Researcher: The target is ATP synthase subunit delta from Cytophagia, with this sequence: MFDHRASVRYAKPLIDLSISKGIIEDVFKDVNLFLDTCKSNYDFSLMLKNPIVPLNKKVDILKDIFSKTFNDLTLNTFIKIIYNNRDHILENICKKFVDLYNKHKNIQDVTLTSAIRLDESSLKKIKSKLSKLSTKSISINQKINSNIIGGFILKVDDKMYDASYRTKLKNIKKTLLNN

The starting minibinder is: SMTPEERELHALTESNIRRAQFFLAKFLRAKRAGNDPALAERYKRLTLYHVNRGEYYLERLERVMAQ

Backbone model:
């Protein structure tokens, strides 16, 4: 439990920053390479956990192995973790990063734009309906745009669903005229 | 926060959309059955009536919100 809390504290900023910079796949590849190295080389894993090995020596070894392959964000984050005396849990931090990455890939981000902020009840109804259409977990990001009158606009990737009053009235009229 | 006028115009627009959808469903059912053209025409007229009212209140709402 103690190692879990510390692992989240370091893994969460790394994944958030990698998403923000648009390099999450590069960082994920680096993290997996590190974990594979730990798995295939028991002495490397023991060295990282050994409190007698100086921190600067651990950093030198990390750089020797990974500096040519790692993205700068990954390498610099690992160096910070070591100098913050979290070298002994670096492998666990990486395992937690993979868990967070897997949750991220299973989340569908949806932008909901409306003229006024919707209440929690309305958001739950929209989320429930969207969950029936997708195998992914739904994350709704609300935006306010006073130019949208009545209802809302949902944006999913490149697709847009418009539930505004004007679109509803237009669709009723279109259906009536086509029959 | 919405003004009382904005709140009323929202309610009137929504009410007319809901009624238009109700009569549209009735029209489609009557049209599919095909045995009462006068009924289908009546539902078509009711649908259009509520669409036109919905559009009217929406235009008023758009003007008020543009201020």
């Amino acid at each position: 439990m103690f190692d879990h809390r510390a692992s989240v504290r370091y893994a969460k900023p790394l994944i958030d920053l990698s998403i923000s910079k648009g390099i999450i796949e590069d960082v994920f590849k680096d993290v997996n390479l590190f974990l594979d190295t730990c798995k295939s080389n028991y002495d490397f894993s023991l060295m990282l956990k050994n409190p007698i090995v100086p921190l600067n020596k651990k950093v030198d070894i990390l750089k020797d192995i990974f500096s040519k392959t790692f993205n700068d964000l990954t390498l610099n984050t690992f160096i910070k973790i070591i100098y913050n005396n979290r070298d002994h849990i670096l492998e666990n931090i990486c395992k937690k990063f993979v868990d967070l990455y897997n949750k991220h890939k299973n989340i569908q981000d949806v932008t909901l734009t409306s003229a006024i902020r919707l209440d929690e009840s309305s958001l739950k109804k929209i989320k429930s309906k969207l969950s029936k259409l997708s195998t992914k977990s739904i994350s709704i990001n609300q935006k306010i745009n006073s130019n949208i009158i009545g209802g809302f606009i949902l944006k999913v990737d490149d697709k847009m669903y418009d539930a505004s009053y004007r679109t509803k009235l237009k669709n009723i009229k279109k259906t009536l005229l086509n029959n | 926060s919405m003004t009382p006028e904005e709140r009323e115009l929202h309610a009137l627009t929504e009410s007319n959309i809901r009624r238009a959808q109700f009569f549209l469903a009735k029209f489609l059912r009557a049209k599919r059955a095909g045995n009462d053209p006068a009924l289908a025409e009546r539902y078509k007229r009711l649908t259009l009536y509520h669409v036109n009212r919905g559009e009217y209140y929406l235009e008023r709402l758009e003007r008020v919100m543009a201020q």

Modeller: Every structure and binding outcome here comes from prediction, not measurement.

Researcher: What happens with H10V, in the binder's first helix?

Modeller: Predicted binding is essentially unchanged. His10 lies against the target's Tyr165 and hydrogen-bonds to it, whereas valine cannot make that bond and only grazes the ring. The bond seems to contribute little, and the starting design remains the parent sequence.

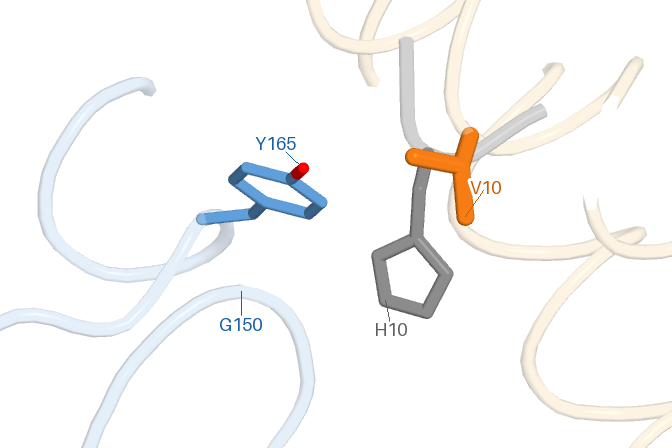
H10V near the target's Gly150 and Tyr165, with the old side chain in gray, the new one in orange and target residues in blue. Only one of the repeated predictions is pictured each time, with dashes for its possible hydrogen bonds; some don't hold up in repeat predictions, and the text doesn't count them.

Researcher: And E55F, in the second helix?

Modeller: It performs about the same in silico, so it is not kept. Glu55 touches the target's Leu169 and forms a salt bridge with Lys173. Phenylalanine gives up the charge pair but rests against Leu169 and Lys170, so nonpolar contact may make up the difference.

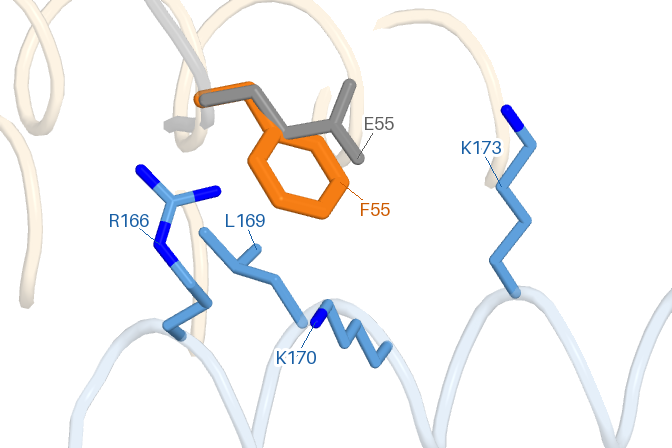
E55F with the target's Arg166, Leu169, Lys170 and Lys173.

Researcher: What about I17F/L58R, one mutation in each helix?

Modeller: The pair is predicted to bind more weakly and is dropped. In the parent sequence, Ile17 sits against the target's Tyr165, Lys168 and Leu169, and Leu58 against Ile149, Tyr165 and Arg166. The variant cannot be placed reliably, so its contacts are unknown. Phenylalanine might crowd this largely nonpolar patch, or arginine might be repelled by Arg166, but the two effects cannot be separated.

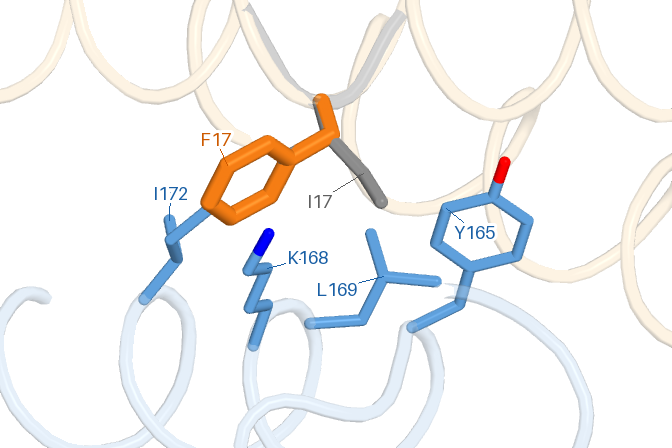
I17F laid onto the earlier design's pose, with the target's Tyr165, Lys168, Leu169 and Ile172.

Researcher: How does E55N fare?

Modeller: There is no appreciable predicted change, and the parent sequence stands. The shorter, neutral asparagine still reaches the target's Leu169 but loses the salt bridge to Lys173. With phenylalanine tolerated too, that bridge looks dispensable in this background.

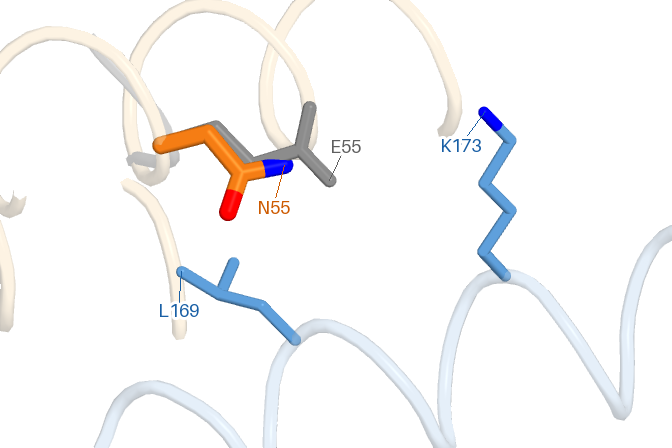
E55N beside the target's Leu169 and Lys173.

Researcher: What does T13Q/V51A do?

Modeller: The modelled interface improves, and this becomes the parent sequence. In the first helix, Gln13 leans on the target's Tyr165 as threonine did. In the second, Val51 pressed against Ile172, while alanine only skims Leu169, Ile172 and Lys173.

Elsewhere, the binder's His10 loses its hydrogen bond to Tyr165, Ala20 eases off Ile172, and Lys44 leaves Leu176. These contacts do not explain the gain. A smaller side chain at 51 may let the helices settle differently, but neither mutation is tested alone.

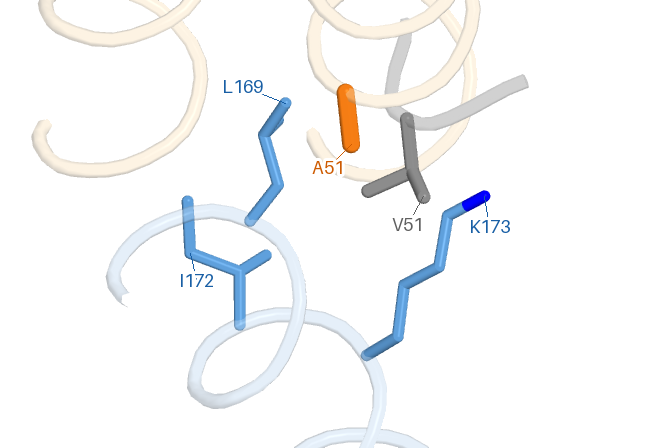
V51A facing the target's Leu169, Ile172 and Lys173.

Researcher: Next is L48E/L58Y, both in the second helix.

Modeller: Predicted binding stays level, so neither is carried forward. Leu48 covers the target's Leu176, which the charged glutamate hardly reaches. Leu58 now contacts Arg166, and tyrosine keeps that contact, hydrogen-bonds to the arginine and extends to Ile149. A loss at one position could offset a gain at the other, or both could be minor.

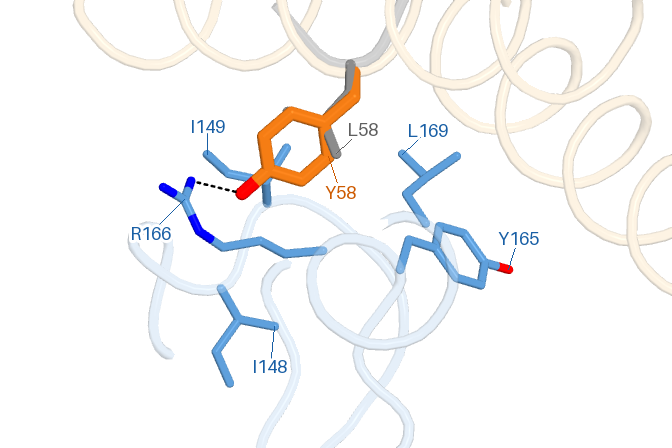
L58Y among the target's Ile148, Ile149, Tyr165, Arg166 and Leu169.

Researcher: And T47L/E62D, in the same helix?

Modeller: That brings a large predicted loss, and the pair is discarded. The binder's Thr47 normally meets the target's Leu176, while Glu62 lies against Ile149 and forms a salt bridge with Arg166. No dependable arrangement emerges for the variant. Aspartate keeps the charge but is one carbon shorter and may not reach, while leucine may be too bulky at 47. Either could be responsible.

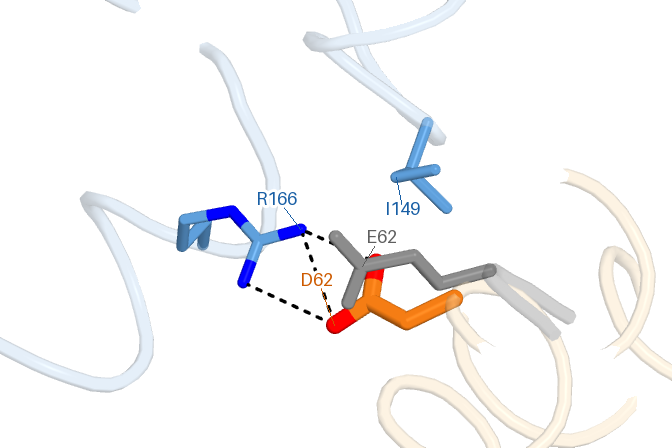
E62D with the target's Ile149 and Arg166.

Researcher: What comes of N52Y/E55V, about a helical turn apart?

Modeller: It is predicted to bind far worse, and the parent sequence is retained. Both original side chains engage the target's Lys173, Asn52 through a hydrogen bond and Glu55 through the salt bridge. The variant's position on the target is too uncertain to read contacts from. Since Glu55 was replaceable earlier, the trouble may be losing both partners of the lysine, the bulk of tyrosine, or valine's poor fit to a helix.

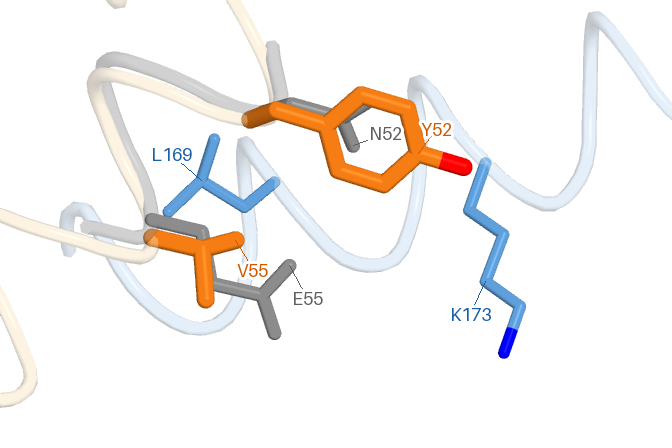
N52Y/E55V near the target's Leu169 and Lys173.

Researcher: How about H10R?

Modeller: Arginine is predicted to bind more tightly and joins the parent sequence. By now His10 only brushes the target's Ile116, Tyr165 and the loop from Ile149 to Gly151. Arg10 lies along Ile116 and donates a hydrogen bond to the backbone of Ile149, although the binder's Met2 loses contact with Ile116. A long side chain with a donor at its tip probably reaches these loops in a way that neither histidine nor valine can.

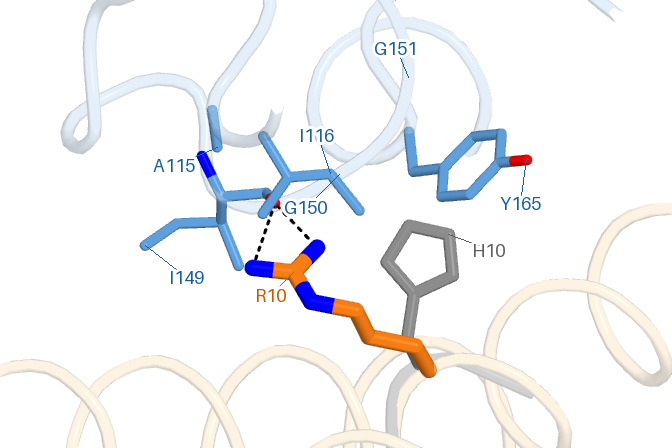
H10R with the target's Ala115, Ile116, Ile149, Gly150, Gly151 and Tyr165.

Researcher: What is the result of K31R/E55D?

Modeller: It ties with the parent sequence in silico and is set aside. In the first helix, Arg31 keeps lysine's hydrogen bond to the backbone of the target's terminal Asn179 and fits more closely against that residue. Asp55 preserves the salt bridge to Lys173. The binder's Ala51 gains contact with Lys173, while Ile17 loses Lys168. Both swaps conserve charge and the main interactions, which fits the flat result.

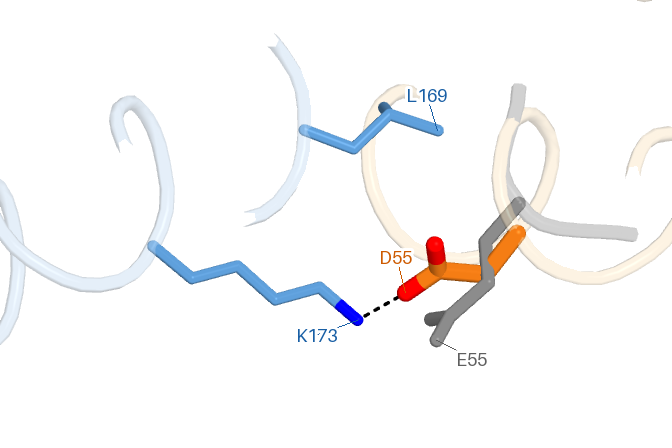
E55D beside the target's Leu169 and Lys173.

Researcher: And A51D/E55D?

Modeller: The modelled interface deteriorates, so the parent sequence holds. Unlike the lightly touching alanine, Asp51 presses on the target's Leu169 and Ile172 and pairs with Lys173, which Asp55 also still bridges. However, the binder's Arg10 comes off Ile116, and Ile17 off Lys168. As E55D was tolerated in the previous round, Asp51 is the likelier cause. Putting a charge against nonpolar side chains may cost more than the salt bridge returns.

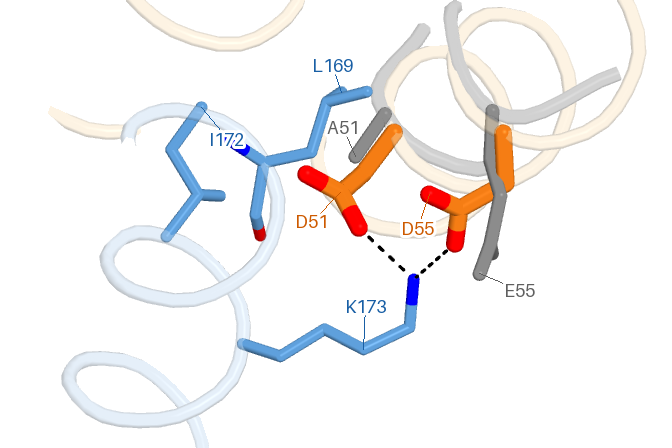
A51D/E55D with the target's Leu169, Ile172 and Lys173.

Researcher: What about A20G/L61H, in the first and second helices respectively?

Modeller: This pair outperforms the parent sequence in silico and replaces it. Gly20, like alanine, has only glancing contact with the target's Ile172, and His61 rests on Ile149 as leucine did. The differences appear elsewhere: the binder's Ala51 and Glu55 close in on Lys173, and Leu58 regains Ile149. That suggests the second helix seats more snugly, though the credit cannot go to either mutation alone.

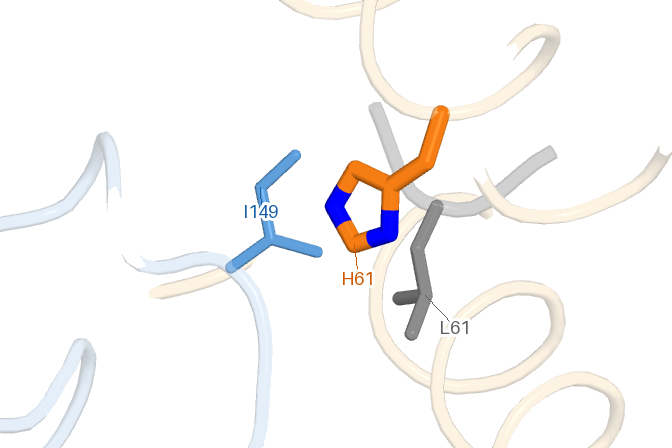
L61H against the target's Ile149.

Researcher: Does K31R do anything by itself?

Modeller: It yields neither a predicted gain nor a loss, so lysine stays. Both side chains hydrogen-bond to the backbone of the target's Asn179, and arginine again adds some surface contact. At this exposed chain end, either donor seems sufficient.

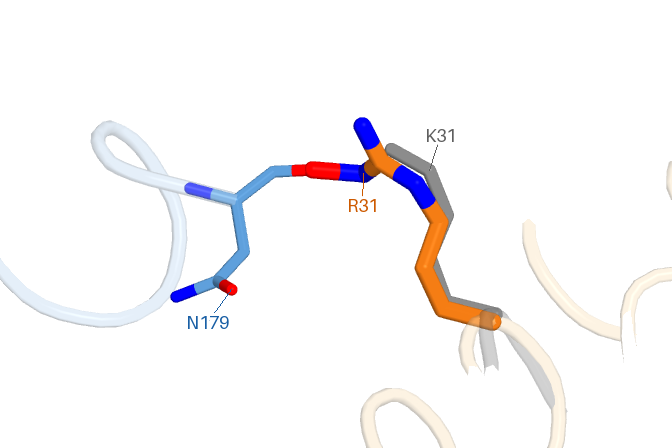
K31R next to the target's Asn179.

Researcher: How does A51I/E62R turn out?

Modeller: It underperforms in silico and is not adopted. Ile51 keeps alanine's contact with the target's Lys173 and adds Ile172. Arg62 still touches Ile149, but it loses glutamate's salt bridge and brings a positive charge near Arg166. Meanwhile the binder's Arg10 slips from Ile116, Asn52 loses its hydrogen bond to Lys173, and Glu55 fits less closely against that lysine. Bulk at 51 may wedge the helix away, and the charge reversal may also hurt.

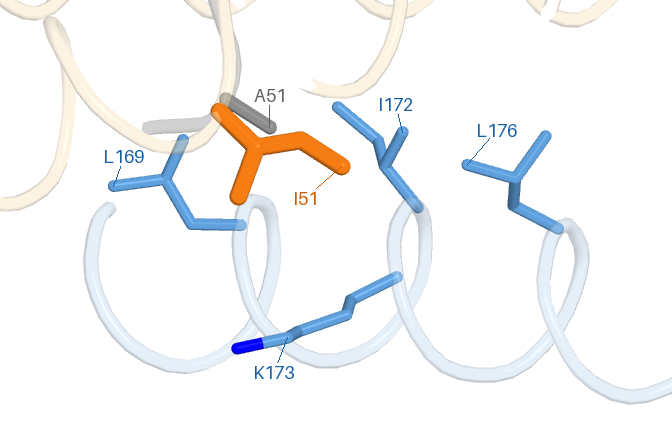
A51I with the target's Leu169, Ile172, Lys173 and Leu176.

Researcher: And E14Y, in the first helix?

Modeller: Predicted binding is much the same, and the mutation is left out. Glutamate and tyrosine both lie against the target's Tyr165, so an aromatic partner at this position offers no evident advantage.

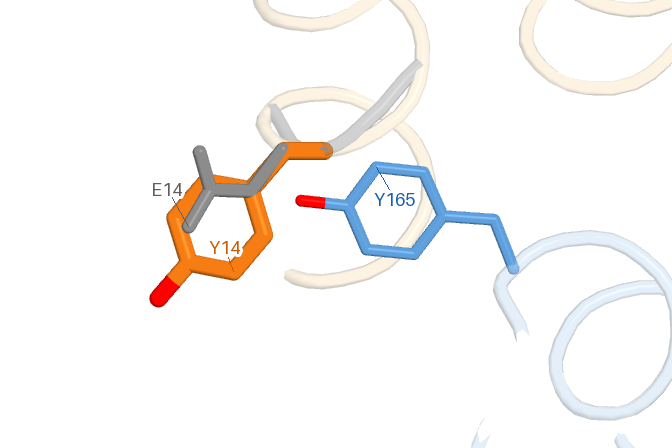
E14Y alongside the target's Tyr165.

Researcher: Which design comes out best overall?

Modeller: The one carrying H10R/T13Q/A20G/V51A/L61H. It shows a large predicted gain over the start, and its interface is modelled with confidence. Its sequence is: SMTPEERELRALQESNIRRGQFFLAKFLRAKRAGNDPALAERYKRLTLYHANRGEYYLERHERVMAQ

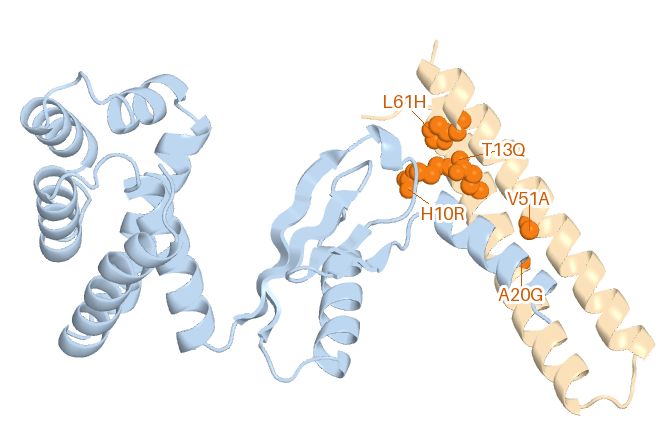
The whole final complex, with the target in pale blue, the binder in pale orange and side chains that differ from the start as orange spheres.

Researcher: So what does this target want from a binder?

Modeller: The predictions favor two helices covering the target's helical stretch from Tyr165 to Leu176, with largely nonpolar side chains at the center. The binder's Ile17 and Leu58 meet Leu169, while Leu24, Phe27 and Leu48 surround Leu176. Gln13 and Glu14 lean on Tyr165, Gln21 on Ile172, and His61 and Met65 on Ile149.

At the edges, they favor a long arginine at binder position 10, the only mutation to give a predicted gain alone. It reaches the target's Ile116 and Gly150 in the final model, though its backbone hydrogen bond is no longer seen. Lysine or arginine serves at 31, and position 55 accepts varied side chains.

On evidence from paired mutations only, they also favor small residues at 20 and 51, glutamate at 62 facing the target's Arg166, and a polar partner for Lys173, such as Asn52. The changes to avoid, with the same caution, are bulk or charge at 51, shortening or reversing the charge of Glu62, removing both partners of Lys173, and combining phenylalanine at 17 with arginine at 58.